# Mutating a nanobody against an acyl-CoA thioesterase

Target, an acyl-CoA thioesterase from the FCB group (possibly one domain of it): MLMPKDTNGHGTIFGGVILSHLDIAGAVEARKHTTHRVVTVAIDKVEFIAPVEVGDLVSYYTKTERVGNSSVTVAIDVEAERADGTGTARVTLARAVYVAVDSRGNSVSL

Starting nanobody: QVQLQESGGGLVQAGGSLRLSCAASGSIFIILLMDWDRQAPGKQRELVATISEDGDTNYADSVKGRFTISRDNAKNTVYLQMNSLKPEDTAVYYCNALFIYSASHPVLYWGQGTQVTVSS

Here is the predicted structure of the unmutated complex.
């Protein structure tokens, strides 16, 4: 069995999976500001500080940082509580920007 | 606590079918995303199928046309219908889900896994 942070290690979750989850979490927060569909236009400052292991309880804490005319900026703090009881690790801190769109994909006011 | 319980795994001959179920226990406000992953011995864990809150689905290329993910919101259960099974589908299949309970933040939950073995 490979170490948890190896890319081909068993039991370790690839960063792409975590990124997709935090994007969804941010969209939930952004939807608090509009009834329109939102699309992600940017995700930045993603630093993977610790790995996520299968079985971890992973929490995606979100906070609205900025509300523009058609956009919402959300801070996302990802935390993993280890299944083996050894404690909690901060996985990543990210910031994402979401834009409200109509059915044709054009930006609209929130 | 929240638990995801997989069922429906087992031994099947190549060409056969199985239906996996993943039931979530507890009070759930909303299911944002449900995935089926699998891991064969000595291989990396791979995403098999996903279903979003809106019912949109995505599949790994290796299973397209053979597997179907679906959800029953009344039962908080997600299914993976696996048809035309091949020996290379042999793996432990895991359900995982991104959930919200009440006015809280999203949390990722994991199932324990169910073994699928396809004999040649």
């Amino acid at each position: 069995m490979l170490m948890p942070k190896d890319t081909n290690g068993h039991g370790t979750i690839f960063g792409g999976v975590i990124l997709s989850h935090l994007d969804i979490a941010g969209a939930v927060e952004a939807r608090k500001h509009t009834t329109h569909r939102v699309v992600t236009v940017a995700i930045d400052k993603v630093e993977f500080i610790a790995p996520v292991e299968v079985g971890d309880l992973v929490s995606y804490y979100t906070k609205t940082e900025r509300v523009g005319n058609s956009s919402v900026t959300v801070a996302i703090d990802v935390e993993a509580e280890r299944a083996d009881g050894t404690g909690t690790a901060r996985v990543t801190l990210a910031r994402a920007v979401y834009v409200a769109v109509d059915s044709r994909g054009n930006s609209v006011s929130l | 606590q929240v638990q995801l319980q997989e069922s429906g795994g087992g031994l099947v001959q190549a060409g056969g079918s199985l239906r996996l179920s993943c039931a979530a226990s507890g009070s759930i406000f909303i299911i944002l995303l449900m995935d089926w992953d699998r891991q064969a011995p000595g291989k990396q864990r791979e995403l098999v199928a996903t279903i979003s809150e809106d019912g949109d689905t995505n599949y790994a290329d290796s299973v397209k046309g053979r597997f179907t993910i679906s959800r029953d919101n009344a039962k908080n259960t997600v299914y993976l219908q696996m048809n035309s099974l091949k020996p290379e589908d042999t793996a432990v299949y895991y359900c995982n889900a991104l959930f919200i309970y009440s006015a809280s933040h999203p949390v990722l939950y994991w199932g324990q896994g169910t073994q699928v073995t396809v004999s040649s």

The site combines a helical face of the target (His21, Ile24, Ala25, Val28, Arg31) with the edge of a strand (Leu57 to Tyr61). The binder's CDR3 runs along that strand, with Pro106 and Leu108 making backbone hydrogen bonds to target Tyr60 and Val58. Binder Leu32, Leu33, Leu98 and Ile100 rest on the helix, while Glu53 forms a salt bridge with target Arg31.

All structures and binding effects here are computational predictions, not experimental measurements. Numbering is sequential along each chain rather than by an antibody scheme, and every mutation is in the binder.

## Trial 1: p.Ile100Leu/p.Leu108Thr

The predicted effect of p.Ile100Leu/p.Leu108Thr on binding is favorable. In CDR3, Thr108 keeps the backbone bond to target Val58 and adds hydrogen bonds to His21 and Tyr60, which leucine's side chain cannot make. Leu100 only grazes target Val28, where isoleucine packed. The binder also shifts, bringing its Asp35 into a hydrogen bond with target His21 while losing contact with Val54. Polar pairing around His21 may help, though neither mutation is tested alone. Both carry forward.

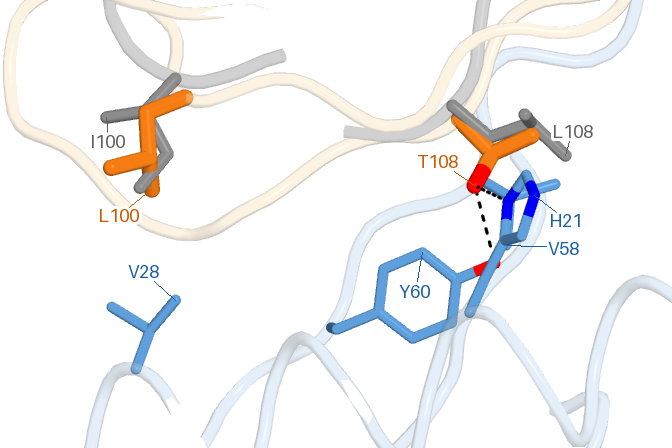
Binder p.Leu108Thr and p.Ile100Leu, with old side chains in gray, new ones in orange, and target His21, Val28, Val58 and Tyr60 in blue. In every panel, a dashed line is a polar contact in that particular model; the discussion ignores those that don't recur across predictions.

## Trial 2: p.His105Val/p.Val107Ala/p.Thr108Met

Together, p.His105Val/p.Val107Ala/p.Thr108Met weaken predicted binding, and no reliable pose emerges. In the best design so far, these CDR3 residues line the target strand: His105 hydrogen-bonds to Ser59, Val107 lies against Leu57 and Ser59, and Thr108 bonds to His21 and Tyr60. Shrinking two side chains and removing the third's hydroxyl may cost too much at once.

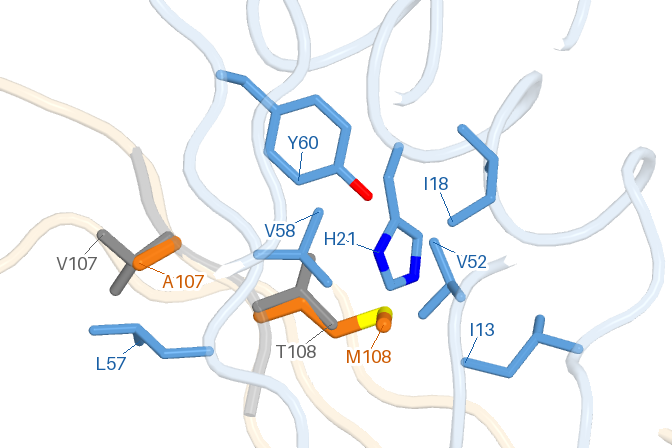
Binder p.Thr108Met and p.Val107Ala, with target His21, Leu57, Val58 and Tyr60.

## Trial 3: p.Leu33Phe

The p.Leu33Phe variant is expected to bind far less tightly than the best design so far. Leu33, in CDR1, sits against target Ile24, and with phenylalanine the complex cannot be modelled with confidence. The larger, rigid ring may be hard to accommodate beside the helix.

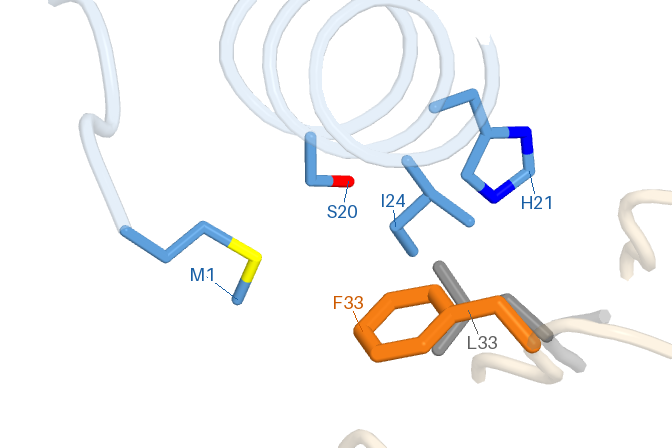
Binder p.Leu33Phe, with target Ser20, His21 and Ile24.

## Trial 4: p.Thr50Leu/p.Leu98Glu/p.Thr108Val

With p.Thr50Leu/p.Leu98Glu/p.Thr108Val, predicted binding gets worse, and the binder's placement becomes uncertain. Thr50, in CDR2, has no consistent target contact, but Leu98 nestles among target His21, Ile24 and Tyr60, where a charge would probably be costly to bury. Valine at 108 also removes a hydrogen-bonding hydroxyl. Either change could contribute.

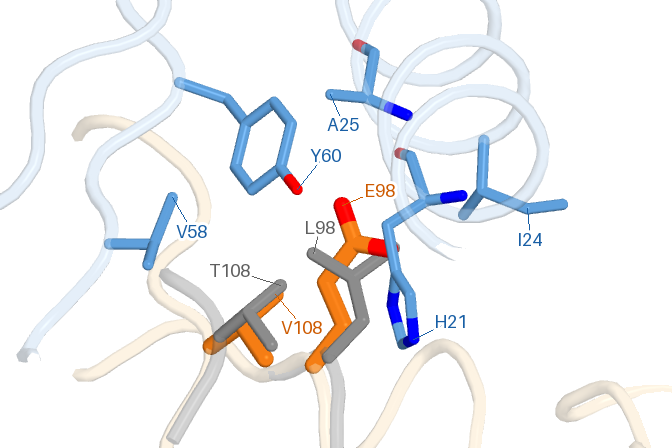
Binder p.Thr108Val and p.Leu98Glu, with target His21, Ile24 and Tyr60.

## Trial 5: p.Pro106Ala/p.Thr108Tyr

Set against the best design so far, p.Pro106Ala/p.Thr108Tyr is computed to be the superior binder. Ala106 gives up proline's packing on target Ala25 and Tyr60. Tyr108 lies against His21 but lacks threonine's hydrogen bonds, and the Asp35 bond to His21 goes too. Both backbone bonds to the strand survive.

The pose moves, and binder Ser104 now hydrogen-bonds to target Glu29, Lys32 and the backbone of Thr62. This longer strand pairing may outweigh the losses. Both mutations are kept.

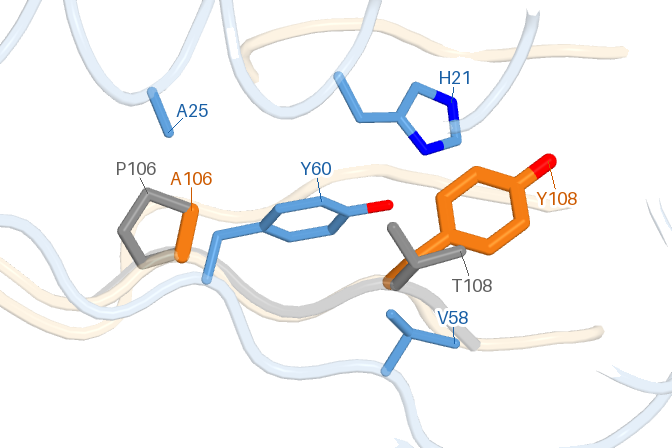
Binder p.Thr108Tyr and p.Pro106Ala, with target His21, Ala25, Val58 and Tyr60.

## Trial 6: p.Leu32Ile/p.Asn58Arg

Modelled with the target, p.Leu32Ile/p.Asn58Arg appears to be a weaker binder. In CDR1, Leu32 spans target Ile24 and Val28, whereas isoleucine, which branches closer to the backbone, reaches only Ile24. Arg58, in CDR2, merely brushes target Met1. Binder Tyr108 gains a hydrogen bond to target Lys5, apparently too little to compensate.

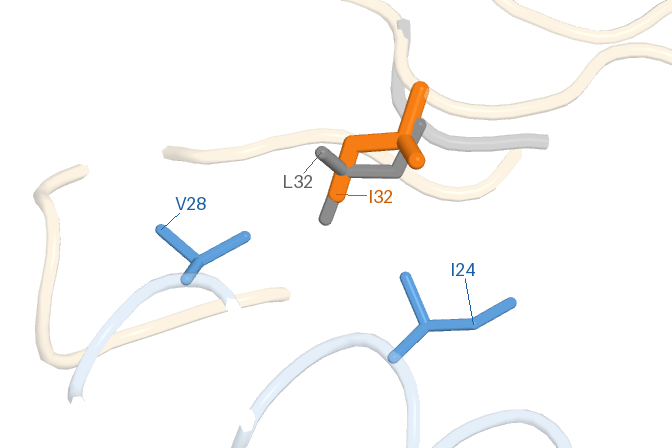
Binder p.Leu32Ile, with target Ile24 and Val28.

## Trial 7: p.Leu33Phe/p.Ser104Asn

The effect of p.Leu33Phe/p.Ser104Asn on computed binding is detrimental. This time Phe33 does settle against target Ile24. Asn104 retains backbone pairing with Thr62 but loses serine's bonds to Glu29 and Lys32, and new contacts elsewhere, including a salt bridge from binder Asp35 to target Lys5, do not make up the difference. Since Phe33 fared badly alone in an earlier background, asparagine need not be the cause.

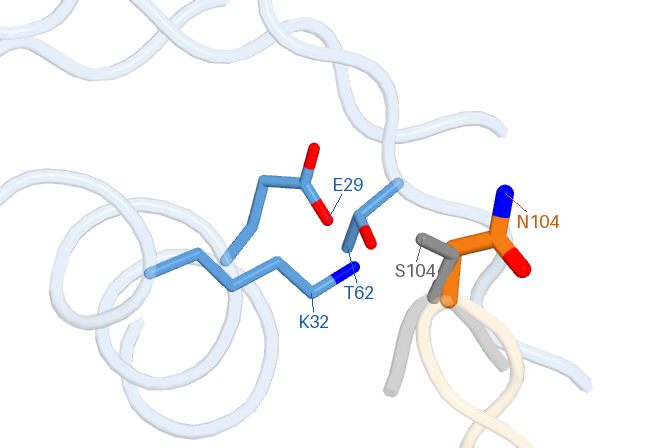
Binder p.Ser104Asn, with target Glu29, Lys32 and Thr62.

## Trial 8: p.Leu100Tyr/p.Val107Leu

Introducing p.Leu100Tyr/p.Val107Leu sharply weakens predicted binding. Tyr100 still meets target Val28, and Leu107 keeps Leu57 while adding Ser59. The contacts do not explain the drop, although both replacements are bulkier and might strain the fit of CDR3.

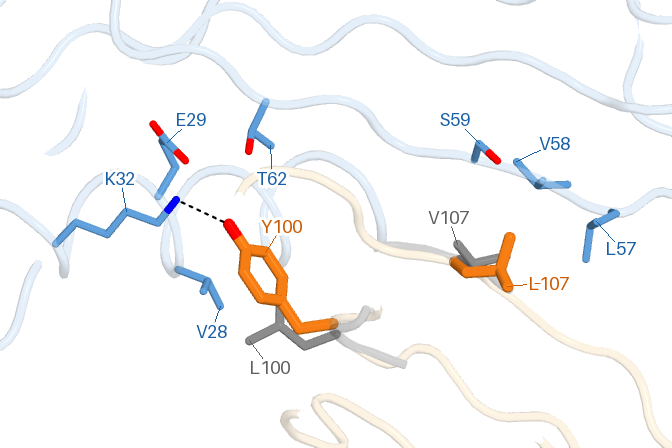
Binder p.Leu100Tyr and p.Val107Leu, with target Val28, Leu57 and Ser59.

## Trial 9: p.Tyr109Leu

The p.Tyr109Leu variant is predicted to bind about as well as the best design so far. Either side chain rests on target Leu57, suggesting that this CDR3 position needs neither ring nor hydroxyl. The backbone of binder Ala103 picks up a hydrogen bond to target Lys32, without clear benefit. The mutation is not adopted here.

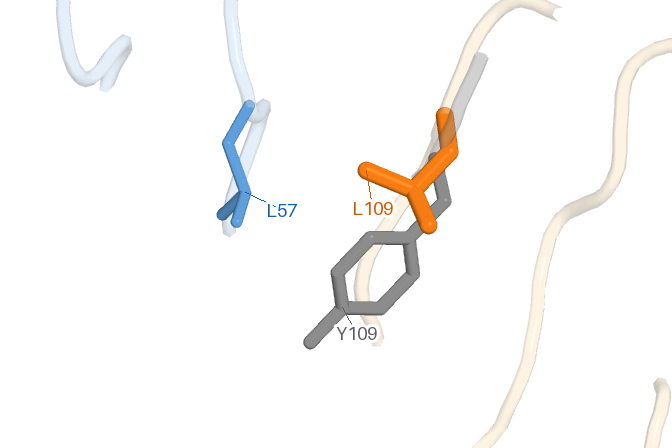
Binder p.Tyr109Leu, with target Leu57.

## Trial 10: p.Ala103Pro/p.His105Leu/p.Tyr109Leu

With p.Ala103Pro/p.His105Leu/p.Tyr109Leu, modelled binding gets better. Ala103 only skimmed the target, whereas Pro103 makes a backbone hydrogen bond to Lys32 and may stiffen the loop. Leu105 trades histidine's hydrogen bond to target Ser59 for packing across Ser59 and Tyr61, and Leu109 stays on Leu57. As Leu109 was neutral alone, the gain probably involves 103, 105 or both. All three carry forward.

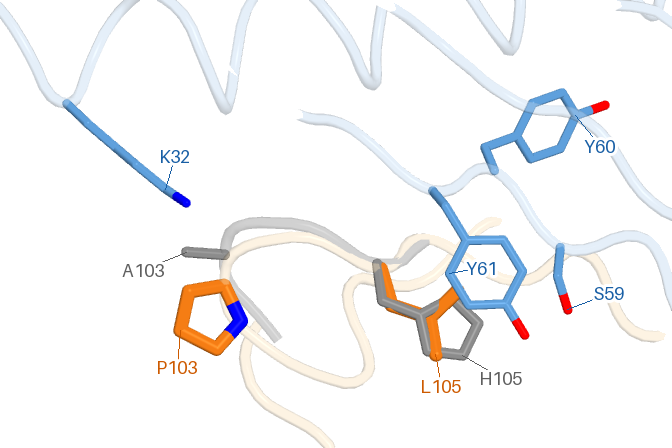
Binder p.His105Leu and p.Ala103Pro, with target Lys32, Ser59 and Tyr61.

## Trial 11: p.Ser104Asp/p.Tyr108His

Compared with the best design so far, p.Ser104Asp/p.Tyr108His is nearly indistinguishable in predicted binding. Asp104 loses the hydrogen bonds to target Glu29 and Lys32 but keeps its backbone bonds to Thr62. His108, like tyrosine, sets a ring against His21 and pairs with Val58. Binder Leu33 gains packing on target Ile24, while Trp110 loses its bond to Asp56. Serine's side-chain bonds thus seem dispensable in this combination. Neither mutation is kept.

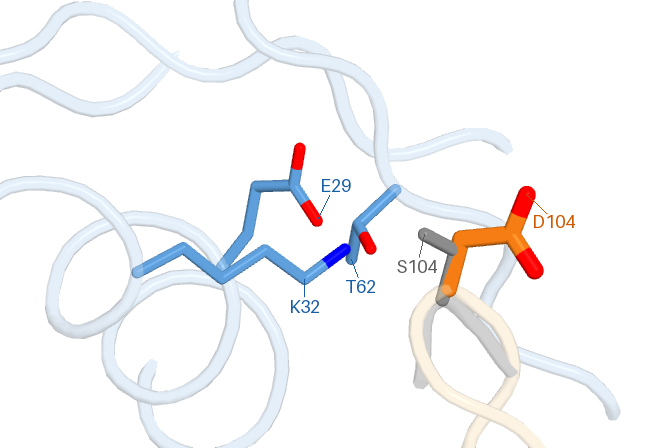
Binder p.Ser104Asp, with target Glu29, Lys32 and Thr62.

## Trial 12: p.Leu98Val/p.Leu105Ala

In the model, p.Leu98Val/p.Leu105Ala looks like a much weaker binder, with no dependable docking position. Leu98 fills the space by target His21, Ile24 and Tyr60, and Leu105 covers Ser59 and Tyr61. Both replacements remain nonpolar but are shorter, so lost packing is a plausible cause.

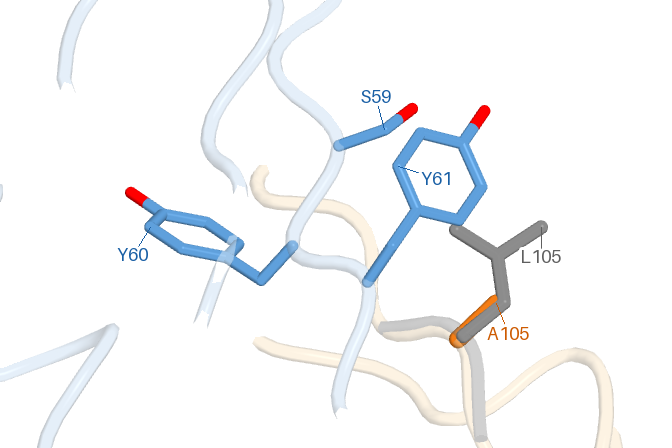
Binder p.Leu105Ala, with target Ser59, Tyr60 and Tyr61.

## Trial 13: p.Leu32Asn/p.Leu100Val

The predicted effect of p.Leu32Asn/p.Leu100Val is unfavorable. Val100 still touches target Val28, but polar Asn32 keeps only Ile24, as isoleucine did. Binder Pro103 and Ser104 also lose their hydrogen bonds to target Lys32, though Pro103 gains one to Thr62. Thinner hydrophobic cover over Val28 may be responsible.

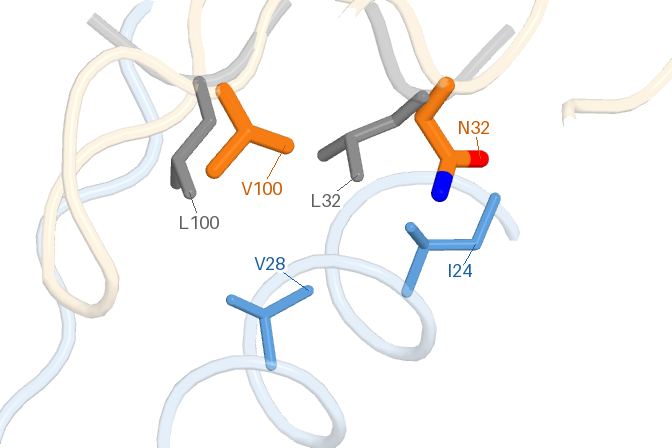
Binder p.Leu32Asn and p.Leu100Val, with target Ile24 and Val28.

## Trial 14: p.Leu100Val/p.Ala106Pro/p.Tyr108Asn

Combined, p.Leu100Val/p.Ala106Pro/p.Tyr108Asn greatly weaken computed binding and leave the pose unresolved. The mutations shorten the side chain on target Val28, restore proline opposite Tyr60 and remove the ring from His21. Proline paired with Tyr60 in earlier designs, so it is not inherently incompatible with the strand, and no single mutation can be blamed.

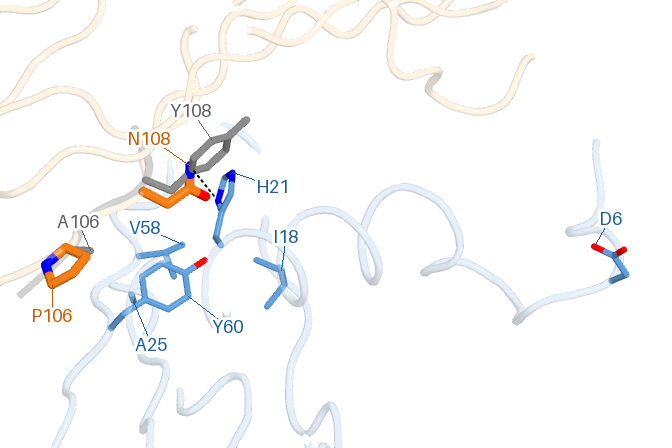
Binder p.Tyr108Asn and p.Ala106Pro, with target His21, Ala25, Val58 and Tyr60.

## Trial 15: p.Asn58Asp

The p.Asn58Asp variant is expected to bind much like the best design so far. Neither side chain holds a lasting target contact in this comparison, so the added charge presumably has little to act on. Asn58 stays.

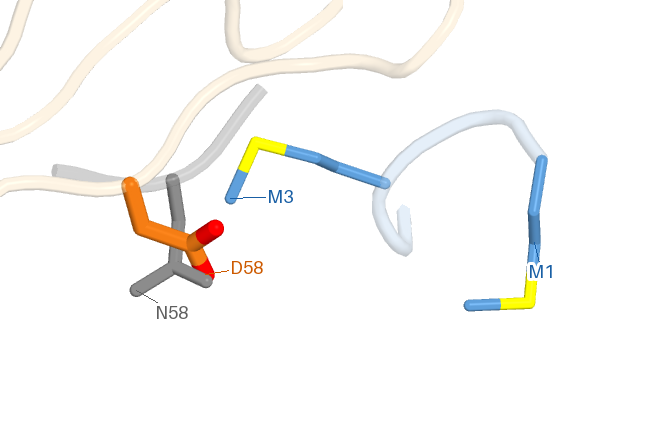
Binder p.Asn58Asp, with target Met1 and Met3.

## Trial 16: p.Met34Trp

With p.Met34Trp, predicted binding improves. Neither methionine nor tryptophan at this CDR1 position makes sustained contact with the target, and the only gain is framework Asp37 settling against target Lys5. This position usually faces the nanobody's core, so the larger ring may act indirectly by adjusting the binding face. Trp34 is retained.

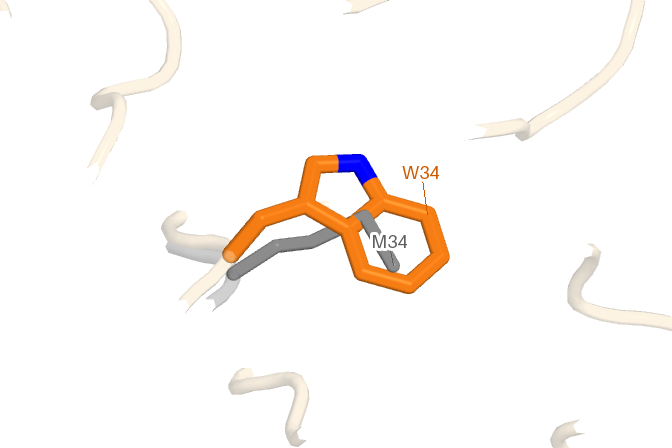
Binder p.Met34Trp, with no target residue near enough to be drawn.

## Trial 17: p.Leu33Ile/p.Leu105Glu

Against the best design so far, p.Leu33Ile/p.Leu105Glu is computed to be far inferior. Ile33 packs on target Ile24, which leucine only grazed. Glu105 keeps Tyr61 but loses Ser59, and binder Pro103 loses its bond to target Lys32, though some packing is gained elsewhere. A charge may be poorly suited to the strand face that leucine covered, but Ile33 could also contribute.

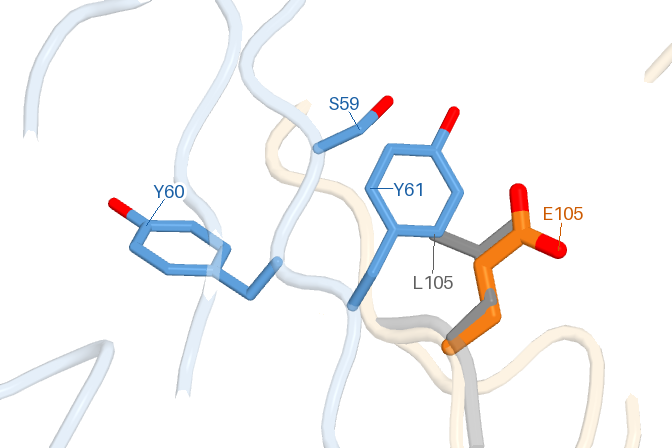
Binder p.Leu105Glu, with target Ser59, Tyr60 and Tyr61.

## The final design

The best design overall comes from trial 16 and carries p.Met34Trp/p.Ile100Leu/p.Ala103Pro/p.His105Leu/p.Pro106Ala/p.Leu108Tyr/p.Tyr109Leu. It is predicted to bind far better than the starting nanobody, through a confidently modelled interface.

Final sequence: QVQLQESGGGLVQAGGSLRLSCAASGSIFIILLWDWDRQAPGKQRELVATISEDGDTNYADSVKGRFTISRDNAKNTVYLQMNSLKPEDTAVYYCNALFLYSPSLAVYLWGQGTQVTVSS

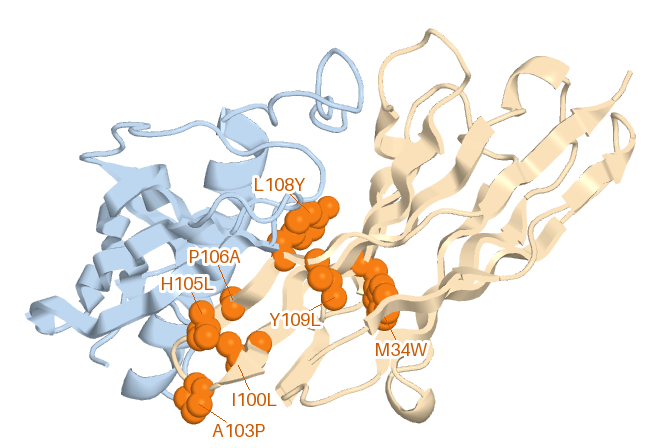
The whole final complex, with the target in pale blue, the binder in pale orange and side chains that differ from the start as orange spheres.

## What this target wants from a binder

The predictions favor a CDR3 that pairs with the target strand, with the backbones of binder 104, 106 and 108 bonding to Thr62, Tyr60 and Val58. Along it, the preferred combination is Pro103, Ser104, Leu105 over target Ser59 and Tyr61, a small Ala106, and Val107 on Leu57. At 108, a ring against target His21 suits the final pose, with tyrosine also reaching Lys5. Position 109 accepts tyrosine or leucine.

On the helix, the models favor leucines: binder 32 across Ile24 and Val28, 98 among His21, Ile24 and Tyr60, and 100 on Val28. Around this core, binder Glu53 and Asp35 form salt bridges with target Arg31 and Lys5, and Trp110 lies on Ile13, Val54 and Gly55. Those three binder residues were never varied. Trp34 helps, apparently from behind the interface.

The predictions disfavor phenylalanine at 33, as well as designs that shorten or charge 98 or 105, replace Leu32, or enlarge 100 and 107 together. Apart from the first, these warnings rest on combined mutations, so each position's share remains uncertain.